The binder covers a surface of the transcription-repair coupling factor from Archaeoglobi where an exposed strand edge lies near helices, and where hydrophobic side chains are bordered by charged ones. Every structure and outcome described here comes from computation, and none has been measured.

The target sequence is: MKIIQNVIEEAKEGDKILITFPDLYSFYSVFSWLNQVFGDFFWILWTDAAVERVNHLGKKYNFPRNGEAIVIASEKDCFFLRVIERLELEEIRRLNSLLPENRLILSFGINFLNFYGRDLSRVIDSLIEIENGILITAIVGKAPEELKTFHDFQIDVMRSEDSFIAYHNYVAKLTFSMKGGVTILSDSLDLR

The starting design, a 63-residue minibinder, is: LPKFDDGEVTEINLEEAVPGDGEEAEEKRTEIIRENIREFPKNGGEWPKERRRIFRDWLRSLL

Structure prediction before any mutation:
């Protein structure tokens, strides 16, 4: 947890954090902890798949129970978050004007979009323009390469499958991309 | 797709750099994390913004 918590503590308004997870359990475990430490998130939920997963987590694990959401490309009911606005992908340019200052903004499910031609470009262009809050983009699975390019911090949560020691089931890897080089910090991650 | 990561790669495994599982070892690992995060703006502060601008210009050229 130390890598993820310290990145969020040091992040500034307008910073962009990408976090990838190998499974839904690690996503839940990390964000339920961060909710306790930093308070409720302002969510962006992309597609029916993200809404369904958040509803499942809320029912099974009692997380989330509070917070606001903007739902994009879905009409599904969101049982555990207060939906402020629903957008179609064609309306994505409105997203930036709807986001609060001084909040952790948790974007979940963008990888469930089925991009056709220009759609990815417009979605990413809208994400790049977000200057309010700290944007945390969370991906369960493999992140599209385009998402990696514009984030300030990249964190990869991985299973410790190749670890010789089974003290921890996960590893967190933080990547800094600077002009002239890349620095990578890795540490064990104890998830319950 | 523009590429930006052509430089040297430095990798630090914190468990190898600071062995052990006690509170003192965790505090030392935390300090290494904080030091690297806090130095990031000094050494590359405008680079993330410049990278995003270049990437955005490329994306818009496709539209």

The binder pairs one strand with the target's strand edge and lays two helices across the neighbouring surface. Its variants form a ranked series, in which each round mutates the running best and is compared with it. Mutations always refer to the binder.

What happens with P41->Y, in the binder's first helix? Predicted affinity increases greatly. Proline has no steady contact, whereas tyrosine rests against target E10, K12 and F153 and hydrogen-bonds to target D15 and the backbone of E10. An aromatic ring with a polar tip probably suits this partly hydrophobic, partly charged patch. Y41 is carried forward.

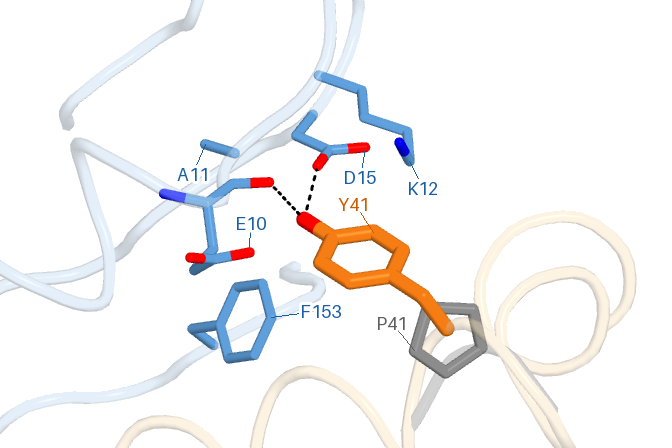
P41->Y beside target E10, K12, D15 and F153, with the old side chain gray, the new one orange and target residues blue. The close-ups each come from a single predicted structure, whose polar contacts are dashed; the text counts only contacts that most of the models share.

How does the design fare with D6->Q in the opening loop and R52->K and R56->Y in the second helix? The combination is predicted to be severely damaging. In the running best, D6 touches target G181 and V182, R52 reaches target F150 and D152, and both arginines lean on target I128. The variant cannot be placed reliably on the target, so there are no new contacts to show which mutation is responsible.

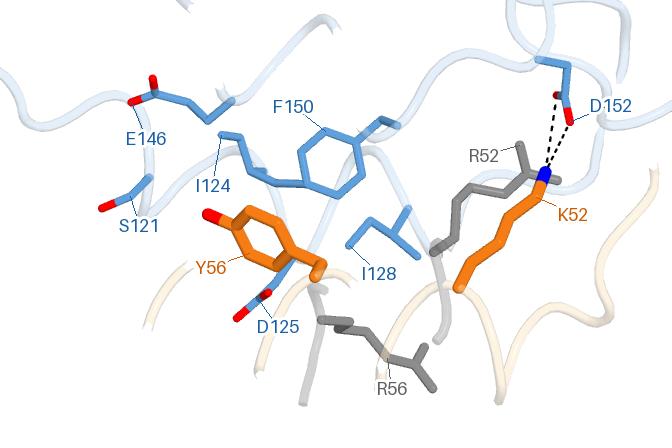
R56->Y and R52->K, with target D125, I128, F150 and D152.

What about D6->L and D21->S, both in loops, together with Y41->K? The modelled interaction gets weaker. L6 keeps the aspartate's contacts, and position 21 has no steady partner either way. K41 forms a salt bridge with target D15 and still meets F153, but no longer packs against target E10 and K12. Losing the broad ring is the likeliest cause, though it is not tested alone.

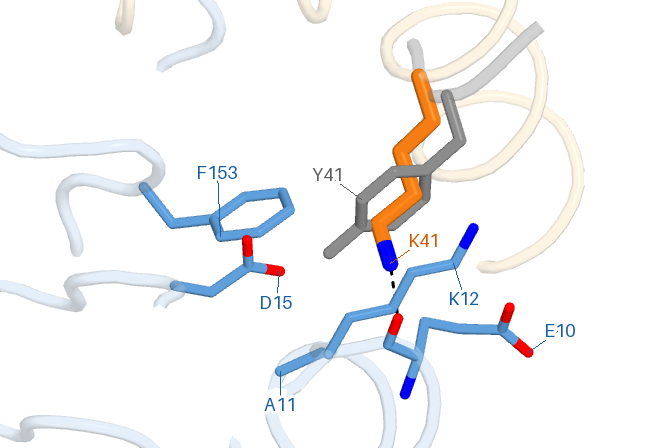
Y41->K among target E10, K12, D15 and F153.

Does E8->N, in the binder's strand, make a difference? Predicted affinity is essentially unchanged, and E8 stays. Both residues hydrogen-bond to target G180 and V182 backbone to backbone, a pairing that needs no particular side chain.

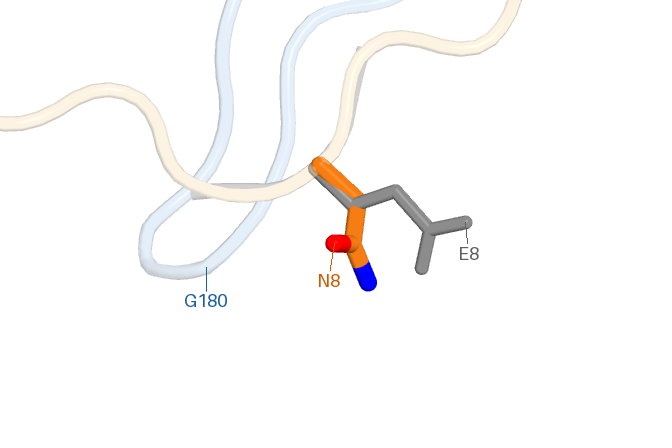
E8->N next to target G180.

What follows from L14->K and E15->S, just past the strand, combined with Y41->F? This variant is expected to be a much weaker binder. Lysine gives up the leucine's packing against target I3 and its backbone bond to target S186, while serine drops a hydrogen bond to target S188. Phenylalanine, lacking the hydroxyl, retains only target F153 among the tyrosine's partners. Two regions loosen at once, so the blame cannot be divided.

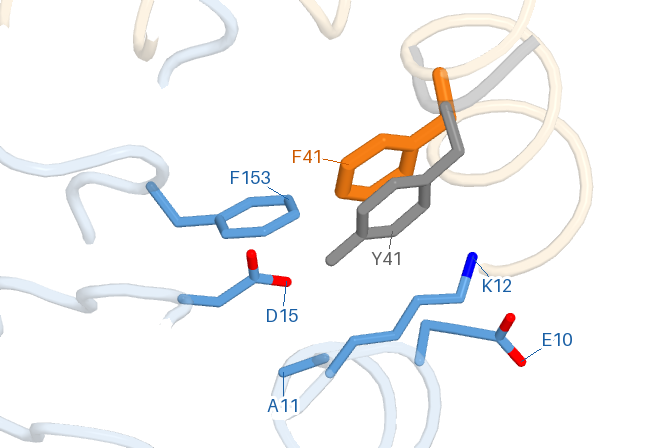
Y41->F with target E10, K12, D15 and F153.

How does a hydrophobic residue do in the strand, with E8->L? It is predicted to be tolerated, with no clear gain, so the running best stands. The backbone bonds to target G180 and V182 persist, again suggesting that this side chain matters little.

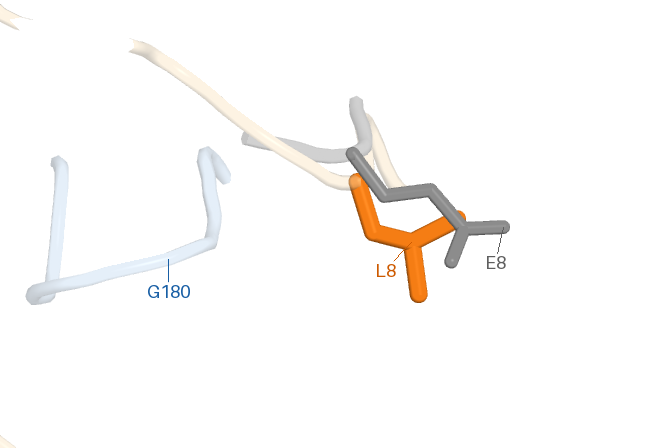
E8->L next to target G180.

Where does the design land with E26->D in the first helix and W47->Y and R52->K in the second? The modelled interaction gets stronger, and all three are carried forward. E26 sits near the like charge of target D187, whereas the shorter D26 forms a salt bridge with target K2. Y47 covers target S177, M178 and K179 as tryptophan does, and K52 keeps the bridge to target D152 with less packing than arginine. Exchanging repulsion for attraction at position 26 is a plausible reason, but no mutation is isolated.

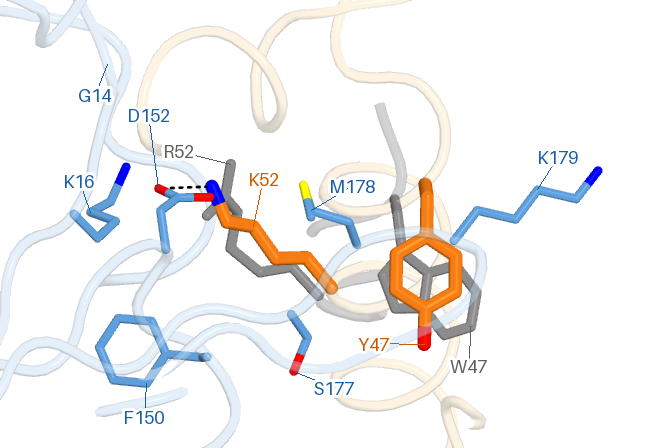
R52->K and W47->Y, with target K16, F150, D152, S177, M178 and K179.

What does F40->E do in the first helix? Predicted affinity decreases sharply. The phenylalanine lies against target D152, F153 and F176. Glutamate keeps F176 and reaches target M178, even bonding to its backbone, but loses the other two. A carboxylate is probably a poor substitute for a ring between aromatic residues and beside an acid.

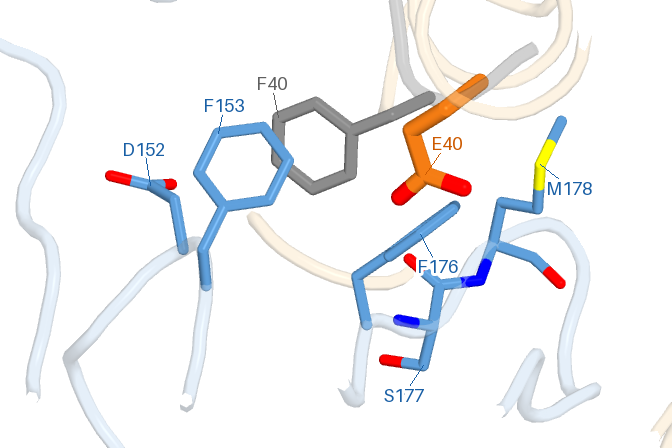
F40->E against target D152, F153, F176 and M178.

And how do D26->N, F40->D and, in the second helix, R51->K act together? They are predicted to be highly damaging. N26 loses the salt bridge to target K2, D40 leaves target D152 and F153, and K51 loses the arginine's hydrogen bond to target S177. The result fits an acid being unwelcome at position 40, although the other losses may contribute.

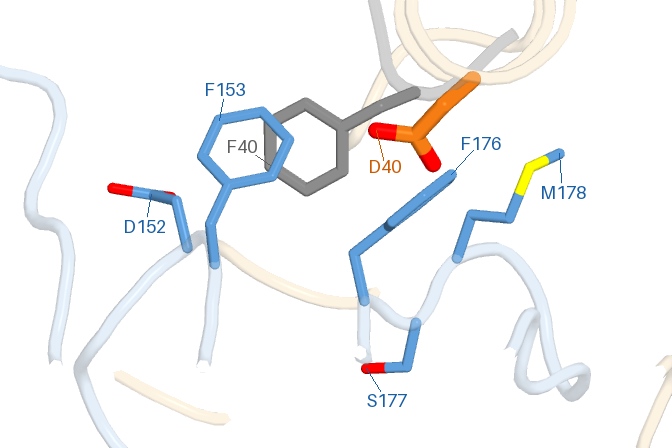
F40->D against target D152, F153, F176 and M178.

What comes of P48->M, early in the second helix? The mutation is predicted to be advantageous, and it joins the running best. Proline only grazes target D152 and S177, while methionine settles against target F150. Its long, flexible, nonpolar side chain seems able to reach an aromatic surface that proline cannot.

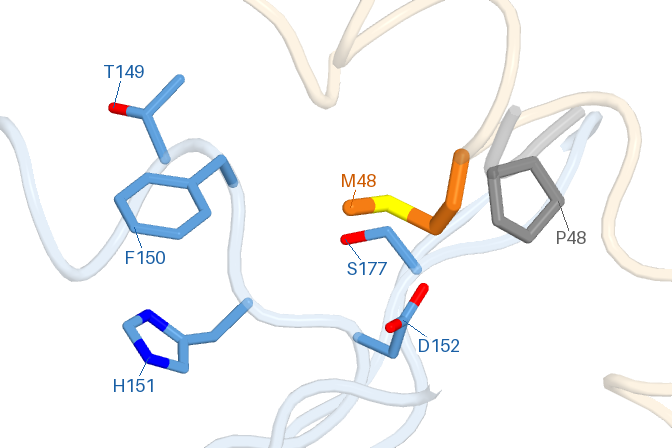
P48->M near target F150, D152 and S177.

How do the strand mutations E8->K and T10->V fare alongside Y41->R? The result is expected to be a weaker binder. Both strand positions keep their backbone bonds. R41 touches target F153 and forms a salt bridge with target D15, but also brings positive charge close to target K12. That repulsion and the missing ring may explain the decline, though a cost from V10 is not excluded.

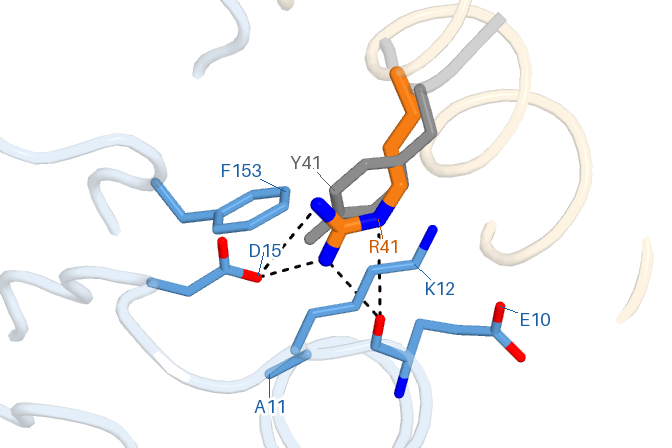
Y41->R among target E10, K12, D15 and F153.

What if E8->K comes instead with D26->E and R29->K in the first helix? The modelled interaction stays about as strong, and the running best is retained. E26 loses the salt bridge to target K2, while K29 gains one with target D187, which arginine hardly reaches. The two changes may offset each other, and position 8 pairs as before.

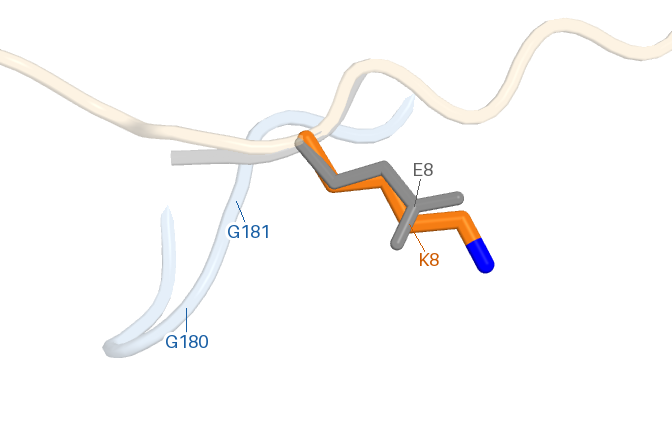
E8->K beside target G180 and G181.

What does E8->K do by itself? Predicted affinity holds roughly level, and the mutation is not kept. The backbone bonds to target G180 and V182 survive even a reversal of charge. This points to T10->V or Y41->R as the source of the loss when those three come together.

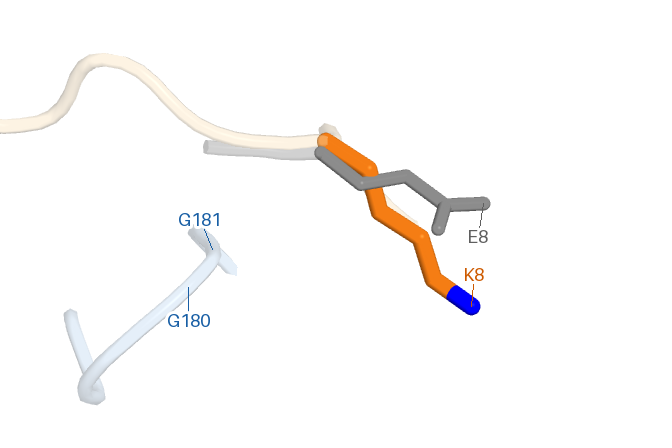
The single mutation E8->K, with target G180 and G181.

What is the effect of K52->L? The modelled interaction gets weaker. In the running best, lysine lies along target I128 and F150 and forms a salt bridge with target D152. Leucine preserves the packing and removes a like charge near target K16, but cannot make the bridge. The charge pair therefore appears worth having, although contacts also slip elsewhere, including that of binder M48 with target F150.

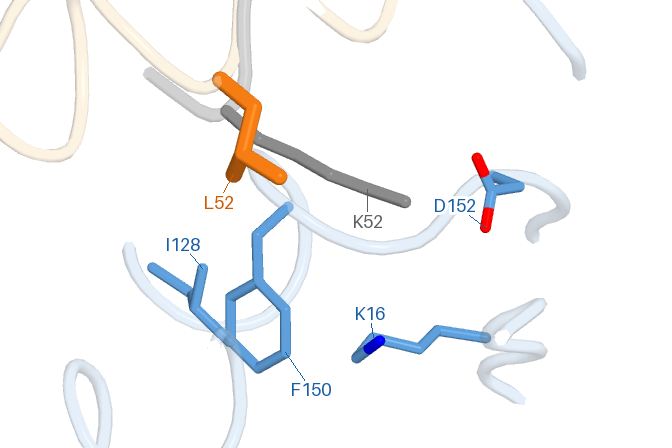
K52->L with target K16, I128, F150 and D152.

How does the design respond to N13->Y in the strand, Y41->R, and R60->N late in the second helix? Predicted affinity decreases steeply. Y13 makes fuller contact with target S186, but N60 gives up a salt bridge to target D125, and R41 pairs with target D15 while losing the tyrosine's packing against target E10. Either loss could matter, as could the lapsed contacts with target I184 and L185 along the strand.

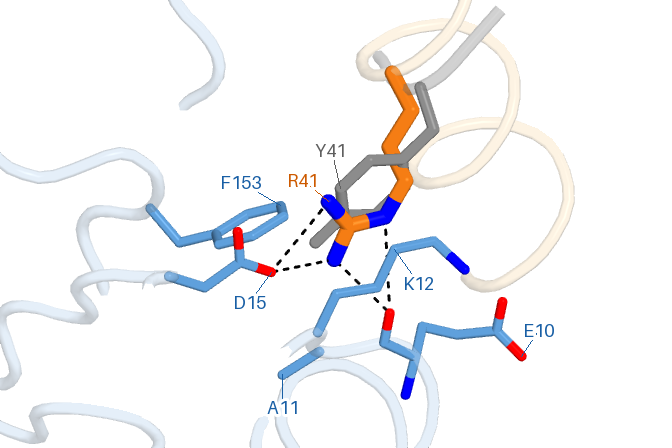
Y41->R beside target E10, K12, D15 and F153.

What should we expect from I37->V, Y41->K and M48->I, spread over both helices? This set is predicted to be very damaging. Valine, one carbon smaller than isoleucine, loses target N6, V7 and L174 while picking up F176. K41 again covers less than tyrosine, and the branched I48 no longer reaches target F150. Thinner packing at three places probably adds up, in unknown shares.

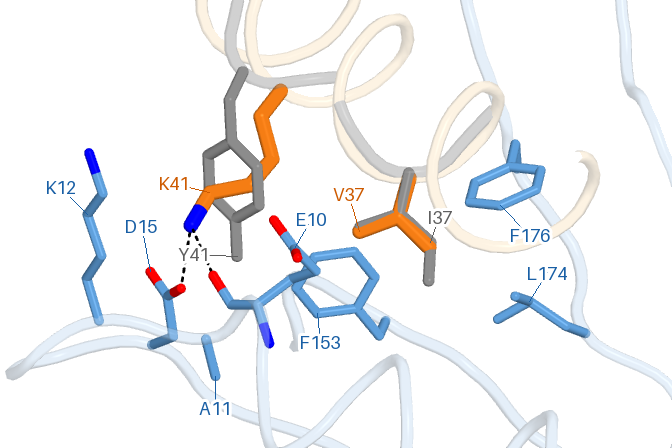
I37->V and Y41->K, with target E10, D15, F153, L174 and F176.

Where do K52->H and R56->K lead, together with L63->V at the binder's tail? The variant is expected to be a weaker binder. Histidine bonds to the backbone of target F150 but lacks the bridge to target D152. K56 keeps the arginine's bridge to target E129 and loses the one to D125, and V63 slips away from target S121. Poorer pairing with the target's acids is a reasonable, unproven explanation.

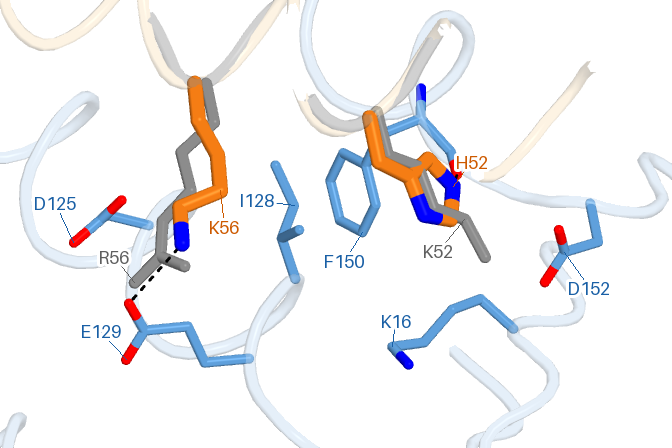
K52->H and R56->K, with target D125, I128, E129, F150 and D152.

How does a polar side chain do at position 48, with M48->N? Predicted affinity decreases. Asparagine gains a hydrogen bond to target D152 but leaves target F150, as does binder K52. Like proline and isoleucine, it misses the ring that methionine reaches, which suggests that this nonpolar contact is worth more than the new bond.

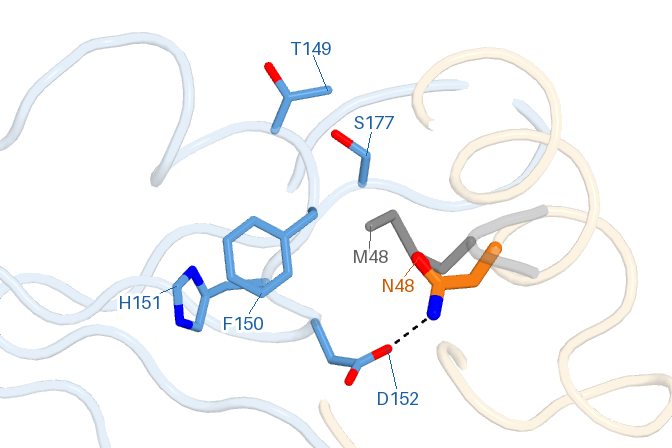
M48->N near target F150, D152 and S177.

The best design overall carries E26->D, P41->Y, W47->Y, P48->M and R52->K. It is expected to be a much stronger binder than the start, and its interface is predicted with confidence.

Its sequence is: LPKFDDGEVTEINLEEAVPGDGEEADEKRTEIIRENIREFYKNGGEYMKERKRIFRDWLRSLL

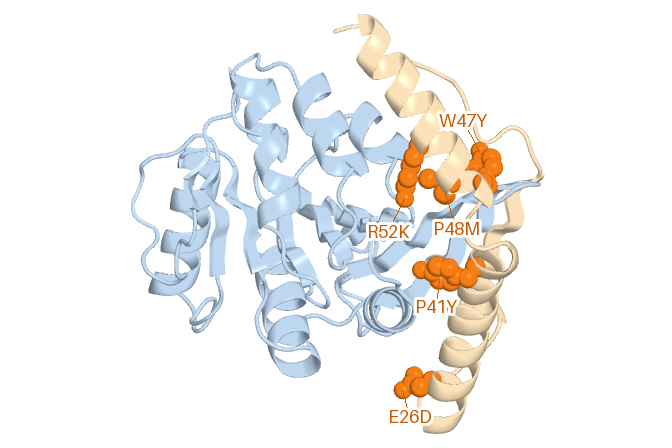
The whole final complex, with the target pale blue, the binder pale orange and the side chains that differ from the start as orange spheres.

What, then, does this target want from a binder? The predictions favor a strand, binder positions 8 to 12 followed by L14, whose backbone pairs with the target edge from G180 to S186. Position 8 accepts acidic, basic, polar and hydrophobic side chains alike. Around target F153, the predictions favor bulky residues on the first helix: phenylalanine at 40, and tyrosine at 41, where the ring packs and the hydroxyl can reach target D15. Binder L14 and I37 also appear to supply useful hydrophobic packing, though they are changed only in combinations.

On the second helix, the predictions favor a long nonpolar residue at 48 to reach target F150, and a positive one at 52 to pair with target D152. More tentatively, they favor arginines at 56 and 60 facing the target's acidic D125 and E129, and, back on the first helix, aspartate at 26 facing target K2. They argue against an acid at 40, a basic residue in place of the tyrosine at 41, a short polar residue at 48, and removal of the charge at 52. In these models, a new hydrogen bond or salt bridge does not make up for lost packing around the target's aromatic residues.